The target is an MBL fold metallo-hydrolase from Jeotgalibaca porci, possibly a single domain of it: PFRISFLKTLHPVPCYALEIIEITTGKKLVFTADSGYLADFVSFSKDADVLLADTNFFQGQEGHKVHMTSYEVGNIAKEAKVQKLILTHLPPSGEWEKLLEEAKEAAGDVVVQLAEKDLQIII

The starting binder is a nanobody, numbered sequentially along its chain: QVQLVESGGGLVQAGGSLRLSCAASRRDDSINSMAWFRQAPGKEREFVAKIWLRTGYPTYGDSVKGRFTISRDKGKNTVYLQMDSLKPEDTAVYYCAALQITIGPHPRGPNDYWGQGTQVTVSS

Structure prediction before any mutation:
């Protein structure tokens, strides 16, 4: 069974991030949904096995009230000590390898990858 | 398959220490972390500690922070739980688990593995 908890995000419409815990094993997945940066994401994501994070902007646009940058999500992952960060809601312009490298630089020892069609996570 | 064998349980007086070991029968690179859980009679299973195998990073349940230390032997497929400042409330069967999360276009699993448990009894 799973426990799902919510965190209201920073977004122009009501939007909620999810914390999903597999109760038997304590495995933890966090999905930010759409959000600008919130310091609360660090505690919400603490020790997560997987963090899926809204990464719509390249480094340099920090503080946007709708979406986060590669730098912001990488820092959340590092500070929360997550095992893996998956970048989603990617910039429509492309250049996703640049985005990935920026997030990896900010995330330190956290493994980082891009979301892609048909990617599956089994917990 | 991976089999997990716990050892090191026993009877100890309050304030004492024990070190639990969990040996895996073989290496399985798909295992992300190893963890300890415990269950006392009439209570639900409780998370004790987890260690990520890639980085060695540990996490702990609130009831044991500062008293228990999880560690591993990188070469031996073995995880340890050092339990210090033991209290009667720590009395339980302690279970080792090997935990898997898989990510990819054609993932398999998860195959989580559990030991049979080792009894720890802390007398007052």
């Amino acid at each position: 069974p799973f426990r799902i908890s919510f965190l209201k995000t920073l977004h122009p419409v009501p939007c909620y991030a999810l914390e999903i815990i597999e109760i038997t094993t304590g495995k933890k997945l966090v999905f930010t949904a759409d959000s600008g940066y919130l310091a609360d994401f660090v505690s919400f994501s603490k020790d997560a096995d997987v963090l899926l994070a809204d990464t719509n902007f390249f480094q340099g646009q920090e503080g946007h009230k709708v979406h986060m940058t590669s730098y912001e999500v990488g820092n959340i992952a590092k500070e929360a000590k997550v095992q893996k960060l998956i970048l989603t809601h990617l910039p429509p312009s492309g250049e996703w390898e640049k985005l990935l490298e920026e997030a990896k630089e900010a995330a330190g020892d956290v493994v980082v990858q891009l979301a892609e069609k048909d990617l599956q996570i089994i917990i | 398959q991976v089999q997990l064998v716990e050892s090191g349980g026993g009877l100890v007086q309050a304030g004492g220490s024990l070190r639990l070991s969990c040996a895996a029968s073989r290496r399985d690179d798909s295992i992300n972390s190893m963890a300890w859980f415990r269950q006392a009679p009439g209570k639900e299973r409780e998370f004790v500690a987890k260690i990520w195998l890639r980085t060695g990073y540990p996490t702990y349940g609130d009831s044991v922070k500062g008293r228990f230390t999880i560690s591993r032997d990188k070469g031996k497929n073995t995880v340890y739980l050092q339990m210090d400042s033991l209290k009667p409330e720590d009395t339980a069967v302690y279970y080792c688990a090997a935990l898997q999360i898989t990510i990819g276009p054609h993932p398999r699993g998860p195959n989580d593995y559990w030991g049979q448990g080792t009894q720890v009894t802390v007398s007052s």

All structures and outcomes here are computed by a structure prediction model, not measured, and real binding may differ.

## Ile101→Lys, Ile103→Leu, Asp112→Trp

In the binder's CDR3, Ile101 rests against target Lys27, Asp49 and Ile123, and Ile103 against target Lys84, Ile86, Leu119 and Ile121. Binder Asp112 forms a salt bridge with Lys27.

Predicted affinity decreases sharply, and the model finds no reliable pose. Losing the salt bridge while placing a lysine near Lys27 may be responsible.

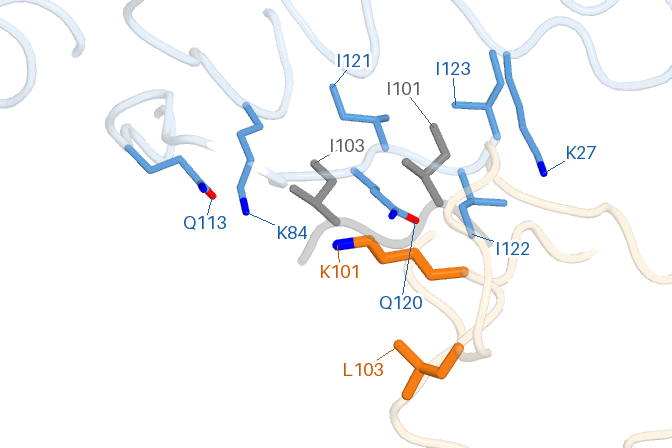
Ile101→Lys and Ile103→Leu, overlaid on the parent pose near target Lys27, Lys84 and Ile121, with old side chains gray, new ones orange and target residues blue. Here and below, any dashes link polar atoms that lie close in one sampled model; only those that persist from model to model count as bonds in the text.

## Lys50→Leu, Tyr57→Ile, Thr59→Ser

In CDR2, Lys50 pairs with target Asp49, and Thr59 touches target Asp47. Tyr57 hydrogen-bonds to target Lys46 and Asp47 and leans on Lys81.

The calculation strongly disfavors this mutant and cannot place it confidently. Leucine and isoleucine probably suit this charged patch poorly.

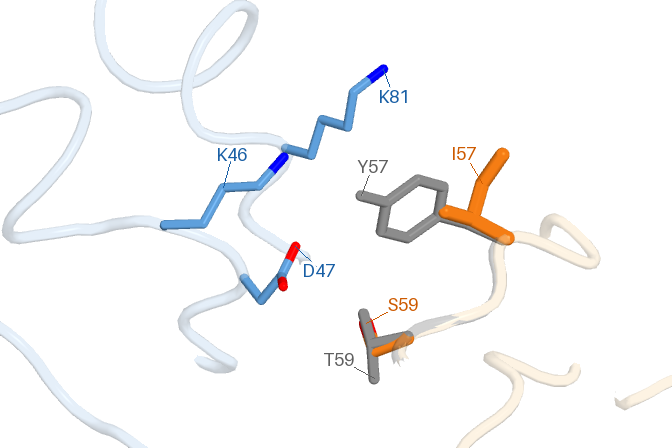
Tyr57→Ile and Thr59→Ser, overlaid on the parent pose beside target Lys46, Asp47 and Lys81.

## Tyr57→His, Ile101→Val

Tyr57 reaches target Lys46, Asp47 and Lys81, while Ile101 contacts target Lys27, Asp49 and Ile123.

The pair is predicted to strengthen binding and enters the parent sequence. His57 keeps the Asp47 hydrogen bond and Lys81 contact, and Val101 keeps all its neighbors. Smaller side chains evidently fit, but the contacts do not explain the gain.

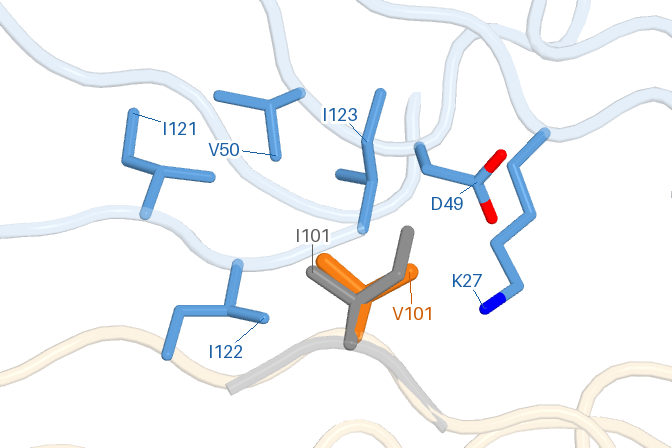
Ile101→Val near target Lys27, Asp49 and Ile123.

## Thr102→Lys, Ile103→Thr

Thr102 makes a backbone-to-backbone hydrogen bond with target Ile122, and Ile103 lies against target Lys84, Ile86, Leu119 and Ile121.

Predicted affinity decreases. Lys102 preserves the backbone bond, while Thr103 hydrogen-bonds to Lys84 but loses Ile86 and Leu119. Binder Val101 and Pro110 also leave target Ile123. The new bond probably cannot repay the lost hydrophobic packing.

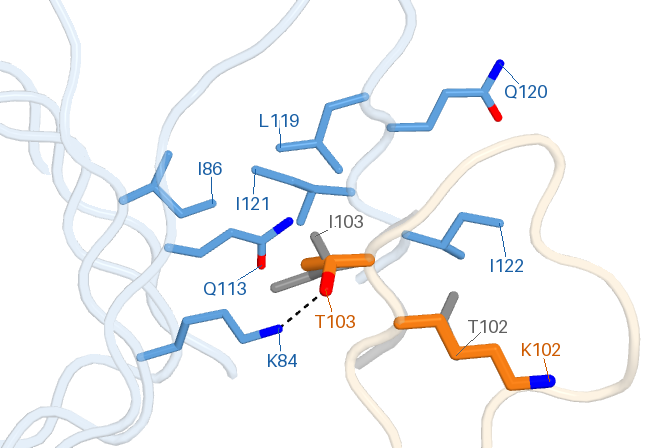
Thr102→Lys and Ile103→Thr near target Lys84, Ile86, Leu119, Ile121 and Ile122.

## Thr102→Pro, Ile103→Phe

Thr102 again starts out bonded to the backbone of target Ile122, with Ile103 on the adjacent hydrophobic patch.

This mutant is heavily disfavored by the calculation, with no dependable pose. Proline lacks the amide hydrogen used in backbone pairing, and phenylalanine may be too bulky.

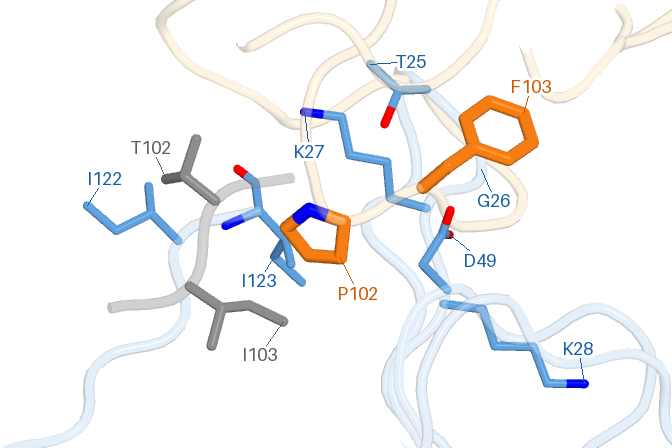
Thr102→Pro and Ile103→Phe, overlaid on the parent pose, with target Lys27, Asp49, Ile122 and Ile123.

## Leu99→Thr, Ile103→Lys, Asp112→Tyr

Binder Leu99 touches target Thr25 and Lys27, Ile103 covers the patch around target Ile121, and Asp112 pairs with Lys27.

Binding is predicted to weaken greatly, and the placement becomes uncertain. Lys103 would bring a positive charge next to hydrophobic residues and target Lys84, while Tyr112 cannot form the salt bridge.

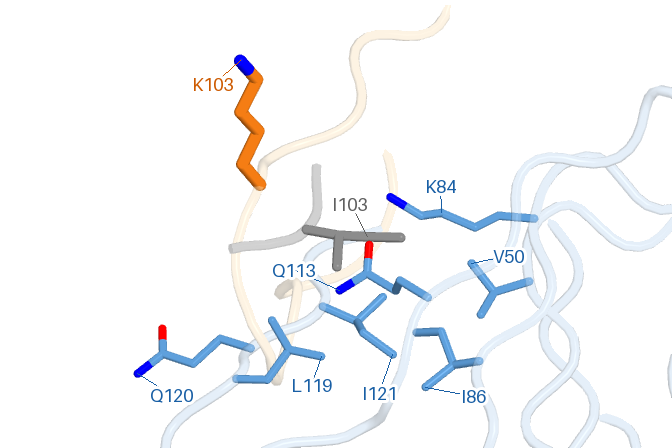
Ile103→Lys, overlaid on the parent pose near target Lys84, Ile86, Leu119 and Ile121.

## Trp52→Thr, Arg54→Leu

In CDR2, Trp52 spreads across target Asp47, Lys81, Val82 and Gln83. Arg54 makes a salt bridge and a hydrogen bond with target Asp109 and touches Val111.

The calculation disfavors the pair. Thr52 only grazes Gln83, and Leu54 contacts Gln83, Asp109 and Val110 without polar bonds. Losing both a broad side chain and a charge pair likely outweighs small gains elsewhere.

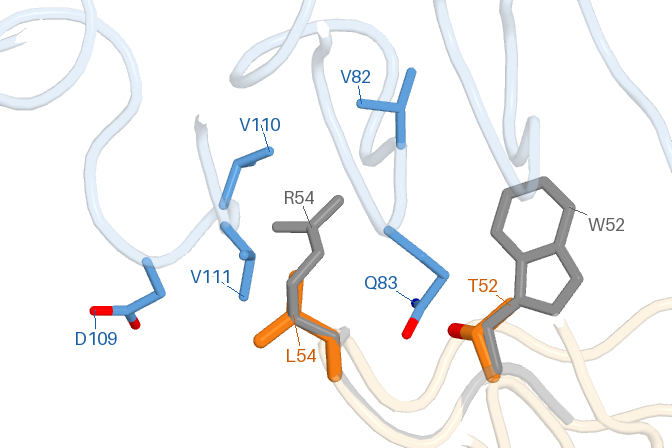
Trp52→Thr and Arg54→Leu near target Gln83, Asp109 and Val110, with the parent overlaid on the mutant pose.

## Trp52→Arg, Gly56→Asp

Trp52 covers target Asp47 and Lys81 through Gln83, whereas binder Gly56 has no lasting contact.

Predicted affinity is essentially unchanged, so the parent sequence stays. Arg52 hydrogen-bonds to the backbone of target Asp47, Ala48, Lys81 and Val82, and Asp56 remains free. Arginine's reach and polar bonds seem to substitute for the ring.

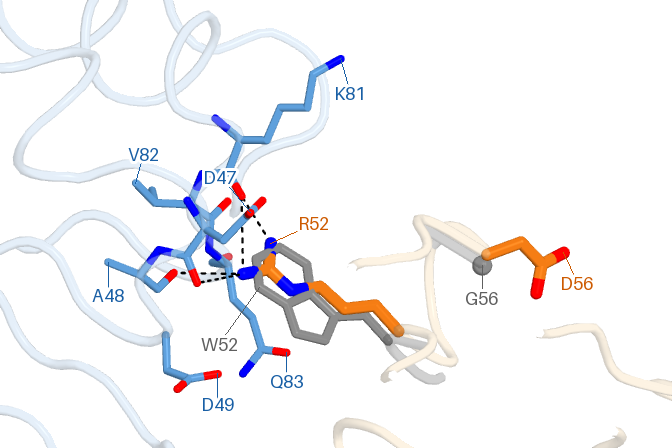
Trp52→Arg and Gly56→Asp, with target Asp47, Ala48, Lys81, Val82 and Gln83.

## Pro58→Thr, Thr102→Arg, Gly109→Pro

Pro58 in CDR2 has no steady partner. In CDR3, Thr102 bonds to the backbone of target Ile122, which Gly109 only brushes.

Predicted affinity increases, and all three substitutions join the parent sequence. Their own contacts are unchanged, but binder Trp52 and Thr59 gain hydrogen bonds to target Asp49 and Asp47, respectively. Val101 loses target Lys27, and Ile103 loses Ile86. A subtle change in loop shape or stiffness may explain the gain.

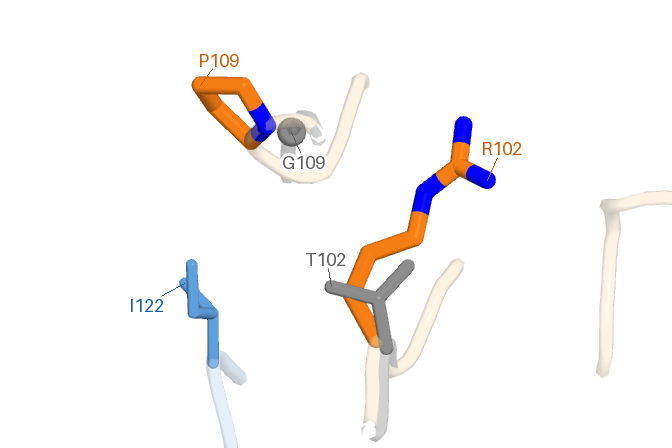
Thr102→Arg and Gly109→Pro beside target Ile122.

## Val101→Ile, Arg102→His, Pro109→Ala

Val101 contacts target Asp49 and Ile123. Arg102 holds the backbone bond to target Ile122, which Pro109 lightly touches.

The calculation has no clear preference, and the parent sequence is retained. Ile101 regains target Lys27, while His102 and Ala109 behave like their predecessors. Position 102 probably tolerates several side chains because it works through its backbone.

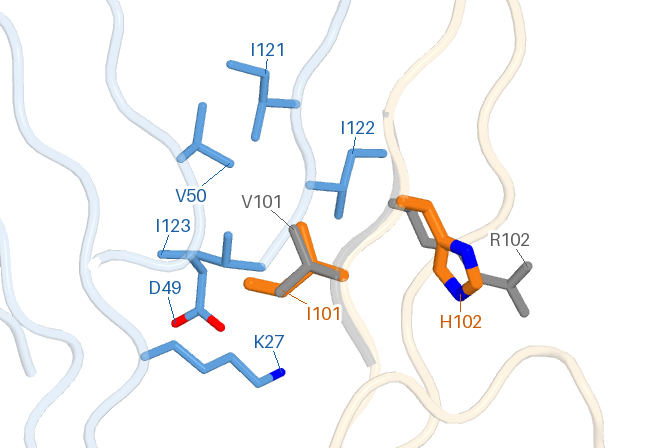
Val101→Ile and Arg102→His near target Lys27, Asp49, Ile122 and Ile123.

## His57→Thr, Gly104→Gln, Pro107→Tyr

His57 hydrogen-bonds to target Asp47 and touches Lys81. In CDR3, Gly104 pairs with the backbone of target Gln120, and Pro107 rests on Gln120 and Ile122.

Predicted affinity decreases steeply. Thr57 loses Asp47 and scarcely reaches Lys81. Gln104 keeps the backbone bond, and Tyr107 adds another to Gln120 while still touching Ile122. The contacts hardly account for so large a drop; replacing glycine and proline may strain the loop.

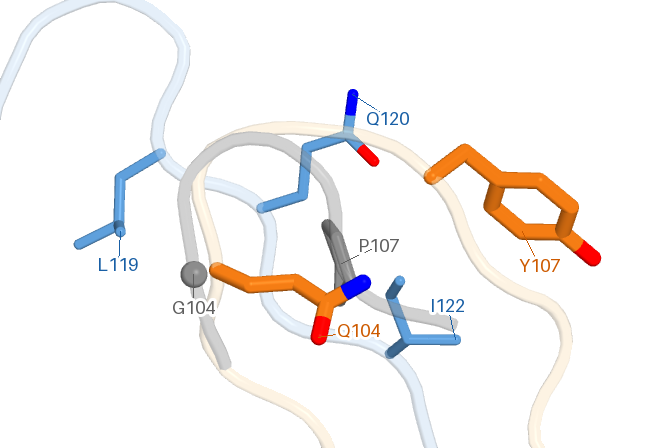
Gly104→Gln and Pro107→Tyr near target Leu119, Gln120 and Ile122.

## Lys50→His, Val101→Thr, Asp112→Ser

Binder Lys50 and Asp112 form salt bridges with target Asp49 and Lys27, respectively. Val101 sits against target Asp49 and Ile123.

Together these substitutions are predicted to weaken binding severely, leaving no convincing pose. Removing both charge pairs while making position 101 polar is a plausible cause.

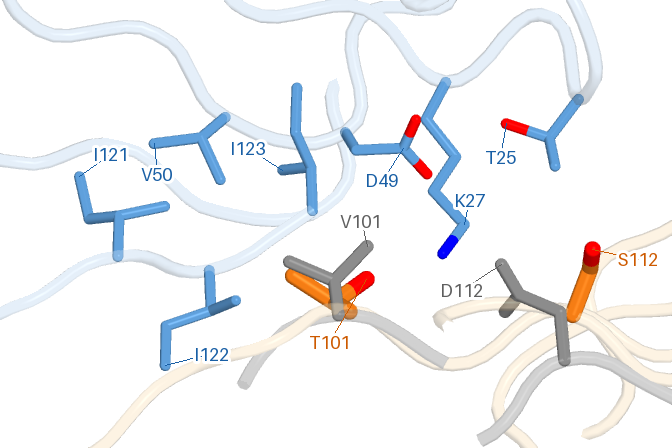
Val101→Thr and Asp112→Ser, overlaid on the parent pose near target Lys27, Asp49 and Ile123.

## Gly56→Asp, His106→Arg

Neither Gly56 in CDR2 nor His106 in CDR3 makes steady contact with the target.

Predicted affinity stays about level, and neither substitution is kept. The new side chains also find no partner, so their charges presumably face solvent.

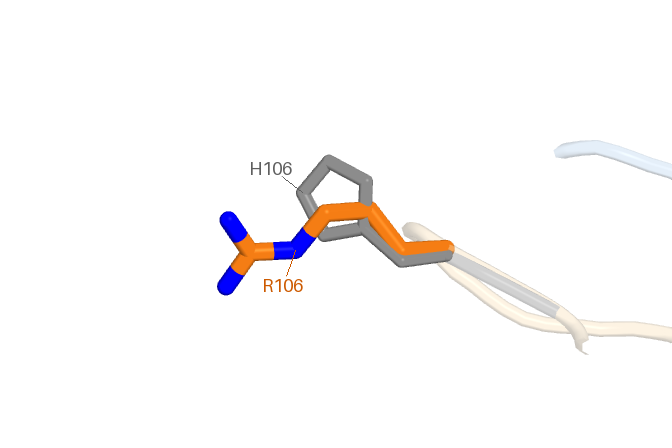
His106→Arg, with no target residue close enough to draw.

## Arg102→Ile, Ile103→Tyr, Asp112→Glu

Arg102 bonds to the backbone of target Ile122, Ile103 contacts target Lys84, Leu119 and Ile121, and Asp112 pairs with target Lys27.

The mutant is strongly disfavored by the calculation, and its pose is unresolved. Tyrosine may crowd the site at 103. Glutamate preserves the charge at 112, though its extra length could misplace it.

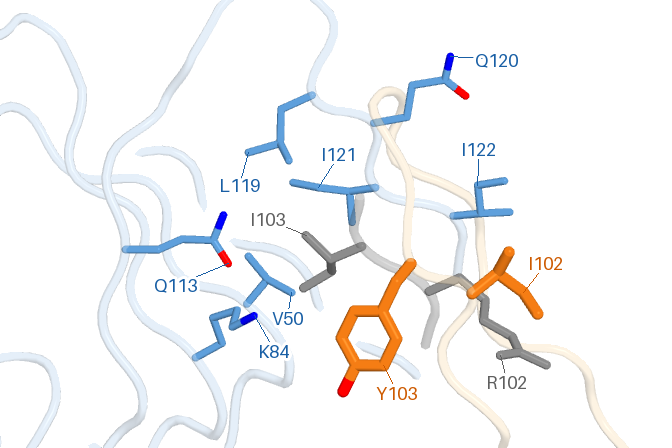
Arg102→Ile and Ile103→Tyr, overlaid on the parent pose near target Lys84, Leu119, Ile121 and Ile122.

## His57→Glu, Gln100→Leu, Arg108→Val

His57 engages target Asp47 and Lys81. In CDR3, Gln100 hydrogen-bonds through its backbone to target Lys27, and Arg108 skims Ile122.

This combination is predicted to weaken binding. Leu100 and Val108 keep the old contacts. Glu57 gains a salt bridge with Lys81 but loses the Asp47 bond, and the Lys50–Asp49 salt bridge and Thr59–Asp47 hydrogen bond also disappear. Repulsion between Glu57 and these target aspartates may be the reason.

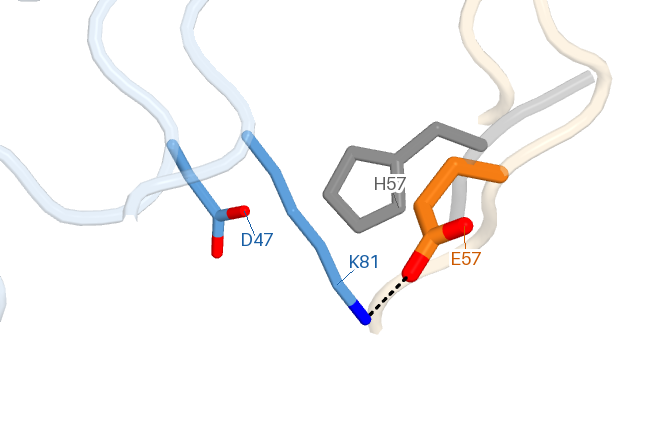
His57→Glu with target Asp47 and Lys81.

## Leu53→Pro, Thr55→Asn, Val101→Ile

In CDR2, Leu53 has no stable contact and Thr55 just reaches target Gln83. Val101 touches target Asp49 and Ile123.

The calculation favors this mutant, which becomes the parent sequence. Asn55 hydrogen-bonds to target Gln83 and Asp109, Ile101 recovers Lys27, and Pro53 stays clear of the target. The asparagine's bonds are a likely contributor, since Ile101 also appeared in a neutral mutant, but no substitution was tested alone.

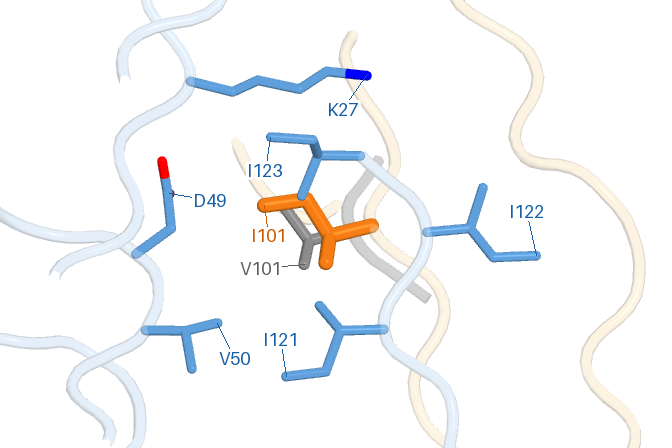
Val101→Ile near target Lys27, Asp49 and Ile123.

## What the predictions favor

The best design carries Leu53→Pro, Thr55→Asn, Tyr57→His, Pro58→Thr, Thr102→Arg and Gly109→Pro, with position 101 back to isoleucine. Its modelled interface is confident and its predicted affinity is far above that of the start.

Its sequence is: QVQLVESGGGLVQAGGSLRLSCAASRRDDSINSMAWFRQAPGKEREFVAKIWPRNGHTTYGDSVKGRFTISRDKGKNTVYLQMDSLKPEDTAVYYCAALQIRIGPHPRPPNDYWGQGTQVTVSS

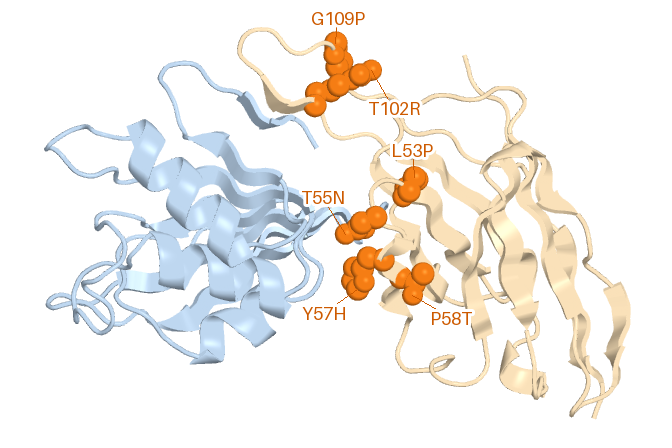
The final complex, with the target pale blue, the binder pale orange and side chains that differ from the start shown as orange spheres.

The predictions favor a CDR3 that pairs with the target's C-terminal strand, using the backbone at binder positions 102 and 104 to hold Ile122 and Gln120. Position 102 accepts threonine, arginine or histidine, and 101 suits isoleucine or valine. Ile103 on target Leu119 and Ile121, and Asp112 opposite target Lys27, look worth preserving: every mutant altering either is disfavored, although always alongside other substitutions. Binder Phe37, Leu99, Pro107 and Pro110 supply further packing.

In CDR2, the favored pattern is a large side chain at 52, arginine at 54 and asparagine at 55 toward target Gln83 and Asp109, and histidine at 57 and threonine at 59 toward Asp47. Mutants replacing Lys50 fare poorly, though its salt bridge is absent from the final model, where binder Asn32 and Trp52 hydrogen-bond to Asp49.

The calculations argue against proline at 102, polar or aromatic residues at 103, replacing Gly104 and Pro107 together, and putting a negative charge beside target Asp47 or removing the hydrogen bonds to it.